Designing a minibinder against a Colwellia STAS/SEC14 domain protein

A tryptophan, carried on a helix beside a stretch of glycine-containing loops, is the landmark of this site. Our target is a STAS/SEC14 domain-containing protein from Colwellia, possibly just one domain of it, and our binder is a helical protein of 85 residues. Every structure here is computed, and each verdict rests on a prediction rather than a measured affinity.

Target sequence: MESHGNYKIELVRNVVHIYPSGGFNEQGVQQLNEEIVKIAPLKIAWALLAHPQDSAGLTPEAVDEIVKFFNYISTLNCVAVGIEVSSTWQGILEKSIVGNVNIPVYINNDLSSFEHLIMQKLDRAK

Starting binder: SEEIIEVFDRIIDSIENNFDIDLVQKLGFYLQGILNDPKLSDLQSKLEEAFEKYDEKAEKDEEVREKFKEKIIEIRDEAKEILNQ

Co-folded model of the target and the binder:
């Protein structure tokens, strides 16, 4: 089996937090996406917040799968996505994801730069 | 480990034959994720530095593109050496 990455996932109120680590291929992302949908409160406004650990990375095919997924969960009451990633890789992810997804995706190495924006989106959708 | 070298070689091939910066950047990001063995941690830093310094400039400048390729080859060869130990 090729590498698919590791992850932890938790729900805190209406924010799904994921902690991916290692390299993810398309199958690894599909598995993580299934777990997100299982625990997300799909009937109310919610948000996804990713905290990649230990140099988590994605194959090109995995990036495409993530874009599809973000558009899918936008139809299931997800109002925003945050990705806490190093500044080196921020631009690459921005080019691949932002503009291709129907909801805000905040990408920054500093969680405090966007966490309040996510909370505002959640409040407004109530 | 064979996957690590394969990904390096995909990056080098793209730089050399038909430079696709989006593909190269995605492969670099994936490579960063699979280089997370403690023996390879210095290579993660070198790879990050190489992309930061060269990748965007290499799109427009053939001399920089050659330097980028040479640096990735150096890092790949170092990875081969470590993995054969």
């Amino acid at each position: 089996m090729e590498s698919h990455g590791n992850y932890k996932i938790e729900l805190v109120r209406n924010v799904v937090h994921i902690y991916p680590s290692g390299g993810f291929n398309e199958q690894g992302v599909q598995q993580l996406n299934e777990e997100i949908v299982k625990i997300a409160p799909l009937k109310i406004a919610w948000a996804l917040l990713a905290h990649p650990q230990d140099s988590a990375g994605l194959t090109p095919e995995a990036v495409d799968e993530i874009v599809k997924f973000f558009n899918y969960i936008s139809t299931l009451n997800c109002v925003a996505v945050g990705i806490e990633v190093s500044s080196t890789w921020q631009g690459i992810l921005e080019k691949s994801i932002v503009g291709n997804v129907n909801i805000p995706v905040y990408i920054n190495n500093d969680l405090s730069s966007f966490e309040h924006l996510i909370m505002q989106k959640l409040d407004r959708a109530k | 480990s064979e996957e690590i070298i394969e990904v390096f070689d995909r990056i080098i091939d793209s730089i050399e034959n038909n430079f696709d910066i989006d593909l190269v950047q995605k492969l670099g990001f994936y490579l960063q994720g699979i280089l997370n063995d403690p023996k390879l941690s210095d290579l993660q830093s070198k790879l990050e530095e190489a992309f930061e310094k060269y990748d965007e400039k290499a799109e427009k400048d053939e001399e920089v593109r050659e330097k980028f390729k040479e640096k990735i080859i150096e890092i790949r060869d170092e990875a081969k050496e470590i993995l054969n130990q």

The binder lays its second helix across the target, from P60, I92 and K95 to W89 and the loops around G23 and G57. Its third helix meets target T88 and W89. Mutations always refer to the binder, and each design is built on the current lead and compared with it.

What happens with Q25M + Q32H? Binder Q25 rests against target I92 and hydrogen-bonds to K95, while binder Q32 lies against W89.

Result: The design is predicted to bind far more tightly and becomes the lead. M25 gives up the hydrogen bond but touches both target W89 and I92. H32 stays beside W89, meets S55 and hydrogen-bonds to the backbone of target D54 and A56. Better nonpolar cover and a polar anchor could both help; we cannot separate them.

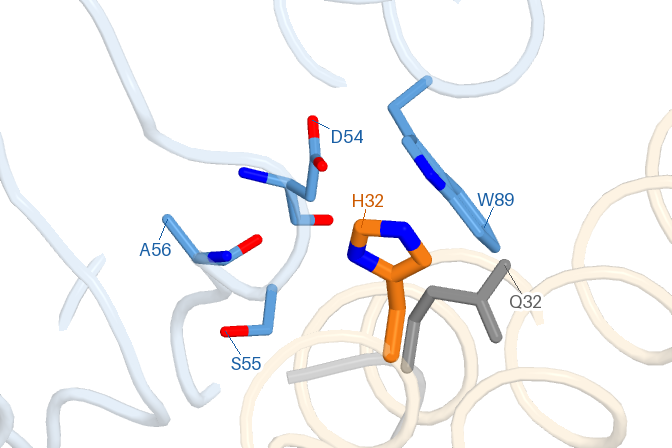
Q32H beside target D54, S55, A56 and W89, with the old side chain gray, the new one orange and target residues blue. Dashes in these pictures mark polar contacts in a single prediction; only those that persist from model to model count as bonds in the text.

How about E48I? Binder E48 touches target T88 and hydrogen-bonds to it and to S86.

Result: Computed binding is essentially unchanged, so the lead stays. Isoleucine keeps the contact with T88 but cannot form the hydrogen bonds, which suggests they add little net benefit.

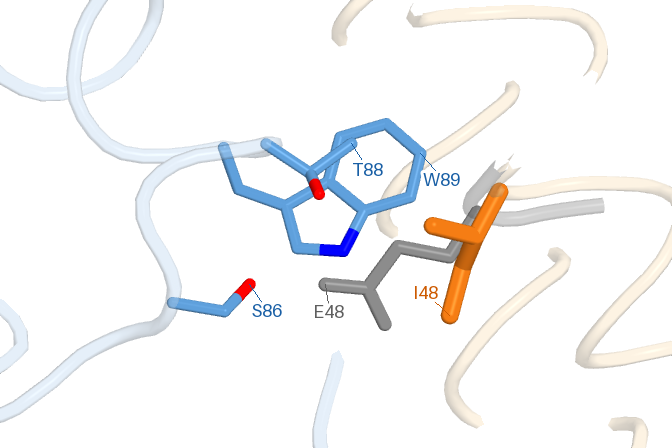
E48I near target S86, T88 and W89.

What does G28Y + E52N do? Binder G28 only grazes target W89, and E52 touches and hydrogen-bonds to target T88.

Result: The predicted effect is strongly negative, and we keep the lead. The complex is too uncertain for its contacts to be read. Tyrosine may not fit where glycine sat, but that is a guess, and E52N could contribute.

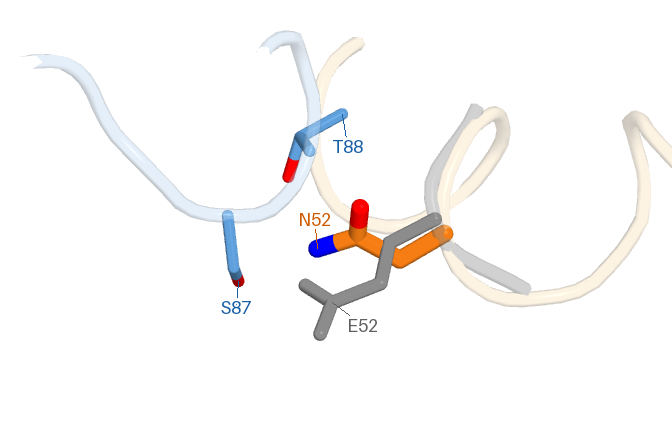
E52N, with the variant laid onto the earlier design's pose, near target S87 and T88.

What would you expect from L23F + I34V? Binder L23 brushes target P60, and I34 brushes target G23.

Result: This design ranks far lower and is set aside. F23 makes fuller contact with P60, and V34 remains marginal, while a backbone hydrogen bond between binder G33 and target G23 disappears. These small changes do not readily explain so large a drop.

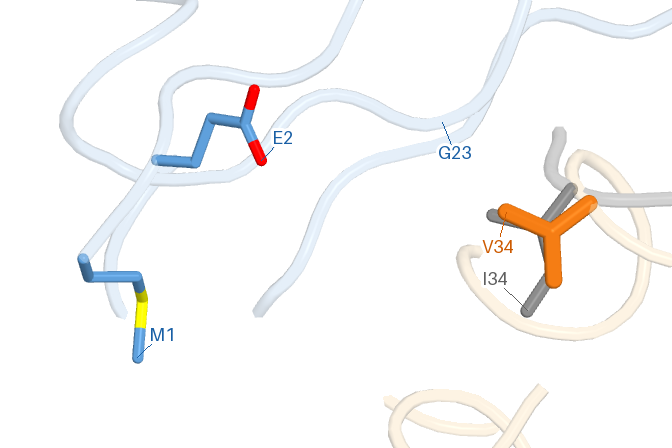
I34V near target M1, E2 and G23.

What about K26L? Binder K26 lies against target P60 and I92.

Result: Computed binding goes up sharply, giving us a new lead. Leucine touches the same residues, both nonpolar, and probably suits them better than a flexible, charged lysine. Binder H32 loses contact with target S55, and the G33 backbone bond goes here too, so that bond seems dispensable.

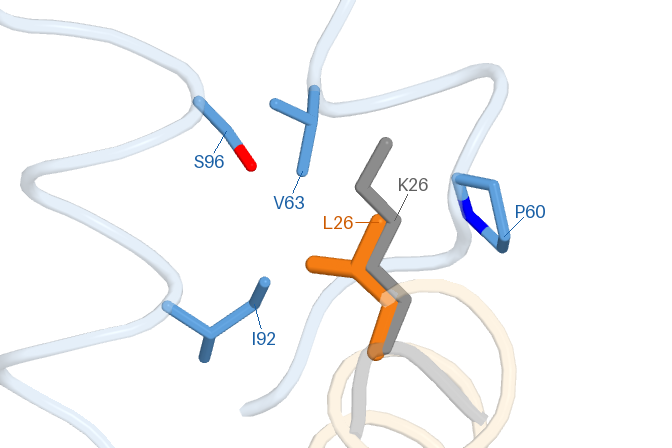
K26L among target P60, V63, I92 and S96.

How does L26F + Y30F fare? Binder L26 sits against target P60 and I92. Binder Y30 covers target G23, F24, L58 and T59 and hydrogen-bonds to H4.

Result: The pair is expected to reduce affinity greatly, and the lead stands. F26 also reaches target V63, but binder L27 leaves P60. F30 keeps the ring contacts and loses the bond to target H4, which binder E3 picks up. Crowding at 26, the missing hydroxyl at 30, or both could be responsible.

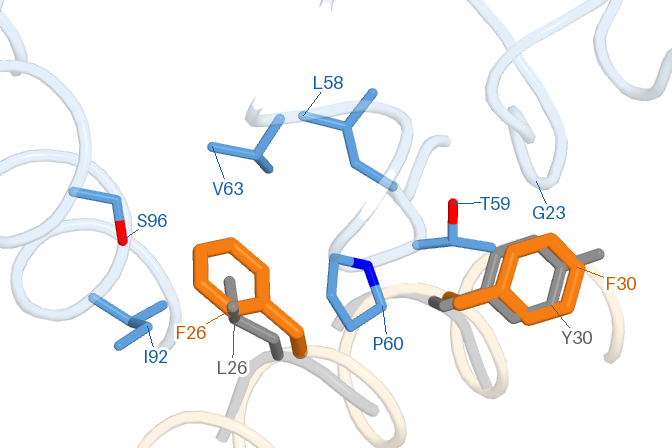
Y30F and L26F with target G23, L58, T59, P60, V63, I92 and S96.

What follows from G33N + F51L? Binder G33 skims target G22, G23 and S55 through G57, while F51 leans on target W89.

Result: Predicted binding is much weaker, so neither mutation is kept. N33 presses against G22 and G23 and hydrogen-bonds to the S55 backbone, while L51 has no lasting hold on the target. The binder moves, taking M25 away from target W89 and I92. The added side chain may wedge the helix outward, though losing the aromatic ring could also matter.

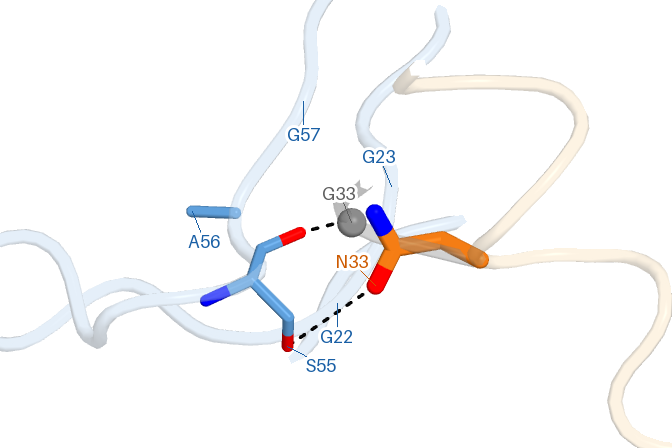
G33N against target G22, G23, S55, A56 and G57.

Where does F29A + Q44L take us? Binder F29 nestles among target A56, G57, L58, V85, W89 and L93; Q44 just reaches target S55.

Result: Computed binding goes down steeply, and the lead is retained. A29 touches only W89, and L44 finds no consistent partner. The binder settles differently, with L26 losing target I92 and H32 losing W89. An emptied pocket is a plausible cause, although Q44L comes along with it.

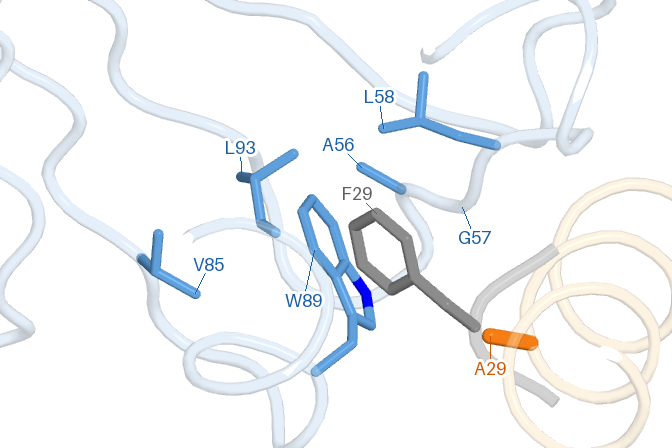
F29A among target A56, G57, L58, V85, W89 and L93.

And F29W + E48D? Binder F29 occupies that pocket, while E48 hydrogen-bonds to target S86 and T88 and touches W89.

Result: The design ranks much lower and is dropped. W29 misses target L58 and V85, binder H32 loses W89, and the shorter D48 no longer engages the target. Since E48I was tolerated, suspicion falls on tryptophan's fit, but aspartate is a different substitution and cannot be cleared.

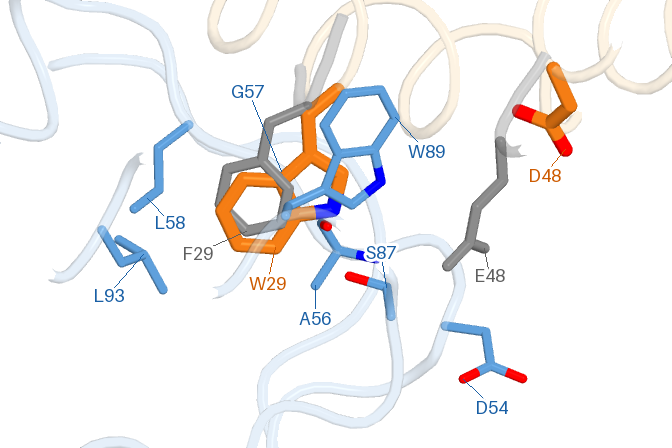
F29W and E48D with target D54, A56, G57, L58, S87, W89 and L93.

What comes of M25F + G33D? Binder M25 contacts target W89 and I92, and G33 lies lightly over the target loops.

Result: The predicted effect is large and negative, leaving the lead in place. D33 hydrogen-bonds to the backbone of target G23 and G57, but the binder is displaced: F25 makes no reliable contact, and D22 and L26 lose target I92. As with G33N, new hydrogen bonds accompany a displaced helix, hinting that position 33 has little room. Neither design tests that alone.

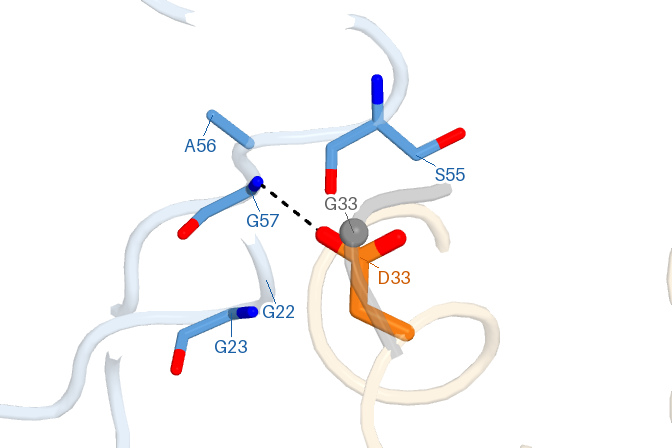
G33D against target G22, G23, S55, A56 and G57.

How should L27F + F29Q behave? Binder L27 touches target P60, and F29 fills the pocket beside target W89.

Result: Affinity is expected to fall considerably, and we stay with the lead. No trustworthy arrangement of the complex emerges. Polar glutamine seems ill suited to a largely nonpolar pocket, but the extra bulk at 27 may also interfere.

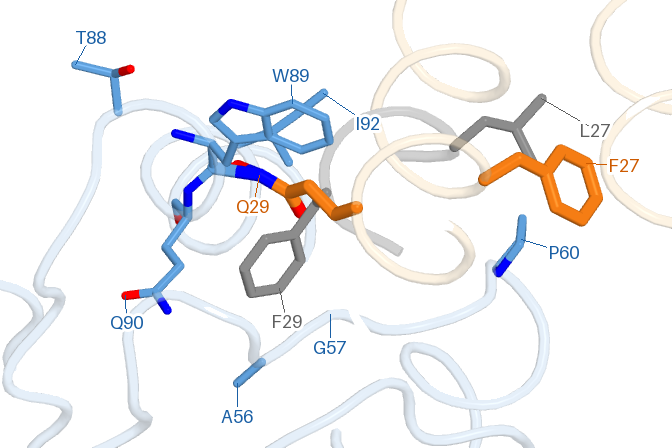
F29Q and L27F near target A56, G57, P60, T88, W89, Q90 and I92.

What is the effect of I34L + E52S? In the current lead, binder I34 grazes target G23, and E52 grazes target S87 and T88.

Result: This design is predicted to bind more tightly and takes over as lead. Both new residues remain peripheral, L34 near target G22 and G23, S52 near T88. Elsewhere, binder N36 and Q44 gain hydrogen bonds to the backbone of target S55 and D54, respectively. The benefit may therefore be indirect, and neither mutation can claim it alone.

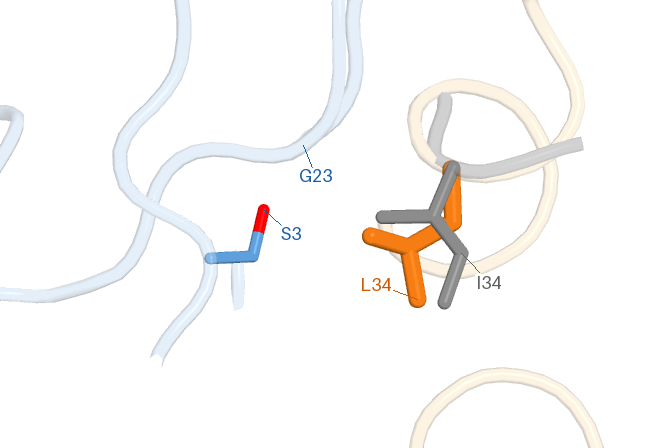
I34L near target S3 and G23.

What does F29S do on its own? Binder F29 still contacts target A56, G57, L58, V85, W89 and L93.

Result: Computed binding goes down by a wide margin, so phenylalanine stays. Serine touches W89 and hydrogen-bonds to the L58 backbone but abandons the rest of the pocket. Binder H32 and N36 also lose their bonds to target D54 and S55. This single mutation implicates position 29 directly, and with the alanine, tryptophan and glutamine designs it suggests that both shape and nonpolar character count.

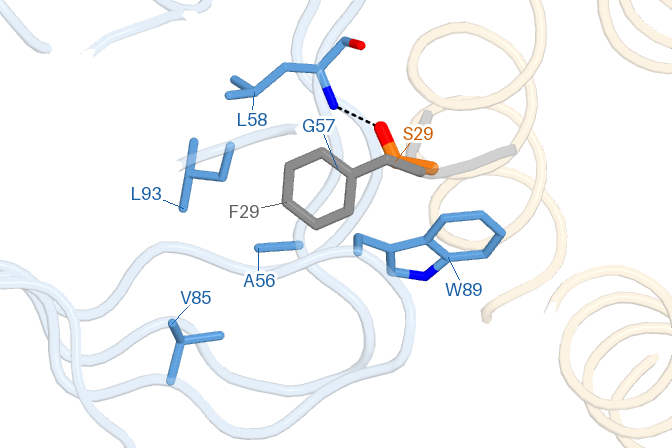
F29S among target A56, G57, L58, V85, W89 and L93.

What might S52D + D77E change? Binder S52 makes glancing contact with target T88, while D77 lies outside the interface.

Result: The design ranks about level with the lead, which we keep. D52 touches and hydrogen-bonds to T88, and E77 stays clear of the target. A bond at this edge may gain little, perhaps because water competes for it.

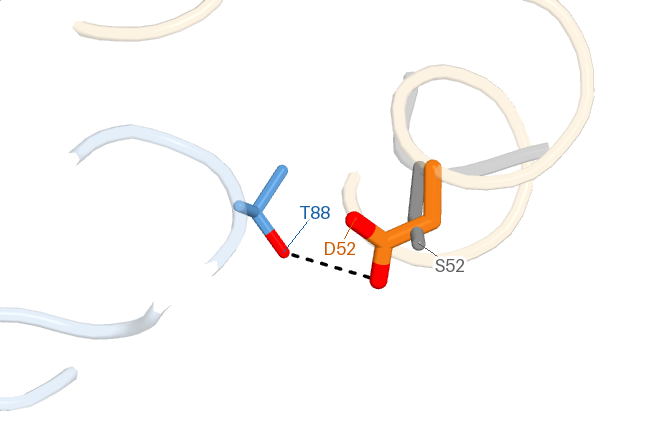
S52D beside target T88.

How about E62P? Binder E62 has no regular partner on the target.

Result: The predicted effect is neutral, and the mutation is not carried forward. P62 likewise stays away from the target, though binder H32 loses its bond to the D54 backbone. Proline can disrupt helices, but any such cost does not show in predicted binding.

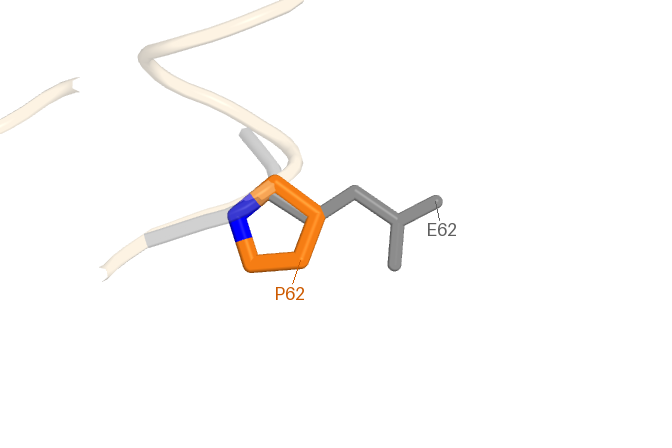
E62P, with no target residue close enough to be drawn.

What happens with L26F by itself? Binder L26 rests on target P60 and I92.

Result: It is expected to reduce affinity and is not adopted. Again F26 reaches target V63 while binder L27 loses P60, suggesting that the ring crowds its neighbor away. The earlier pairing with Y30F fell further, hinting that the tyrosine hydroxyl helps, though the two designs come from different leads.

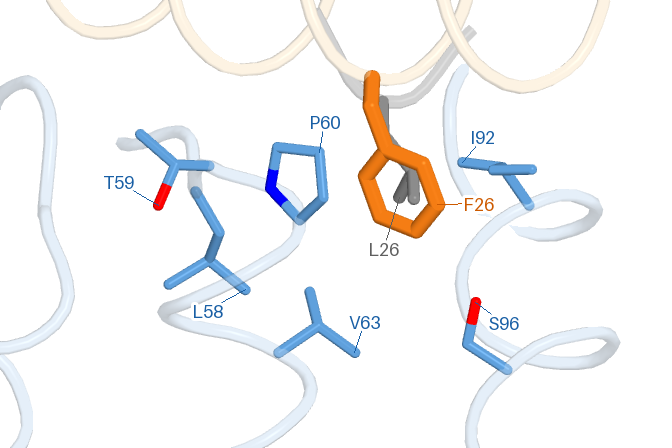
L26F with target L58, T59, P60, V63, I92 and S96.

The best design overall carries Q25M + K26L + Q32H + I34L + E52S. It is predicted to bind far more tightly than the starting binder, with a confidently modelled interface.

Final binder: SEEIIEVFDRIIDSIENNFDIDLVMLLGFYLHGLLNDPKLSDLQSKLEEAFSKYDEKAEKDEEVREKFKEKIIEIRDEAKEILNQ

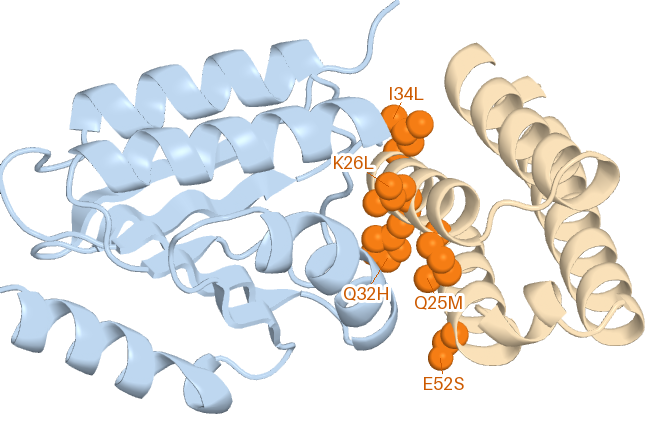
The whole final complex, with the target pale blue, the binder pale orange and side chains that differ from the start as orange spheres.

So what does this target want? The predictions favor phenylalanine at binder position 29, in the pocket between target W89, L93, V85 and the A56–L58 loop, and leucine rather than lysine or phenylalanine at 26, against target P60 and I92. These have the most direct support. Binder M25 and F51 add nonpolar cover on W89, L27 on P60, and Y30 over target G23, F24, L58 and T59.

Around that core, the favored design places polar side chains: binder H32, N36 and Q44 bond to the backbone of target D54 and S55, and D22 forms a salt bridge with target K95. Binder positions 48 and 52 tolerate some variation, and hydrogen bonds to target T88 bring little predicted gain.

The predictions argue against shrinking or adding polarity at 29 and against enlarging 26. More tentatively, because these mutations came in pairs, they discourage tryptophan at 29, extra bulk at 23, 25 or 27, and replacing the glycines at 28 and 33. An added contact appears worthwhile only if the helix stays seated against the target.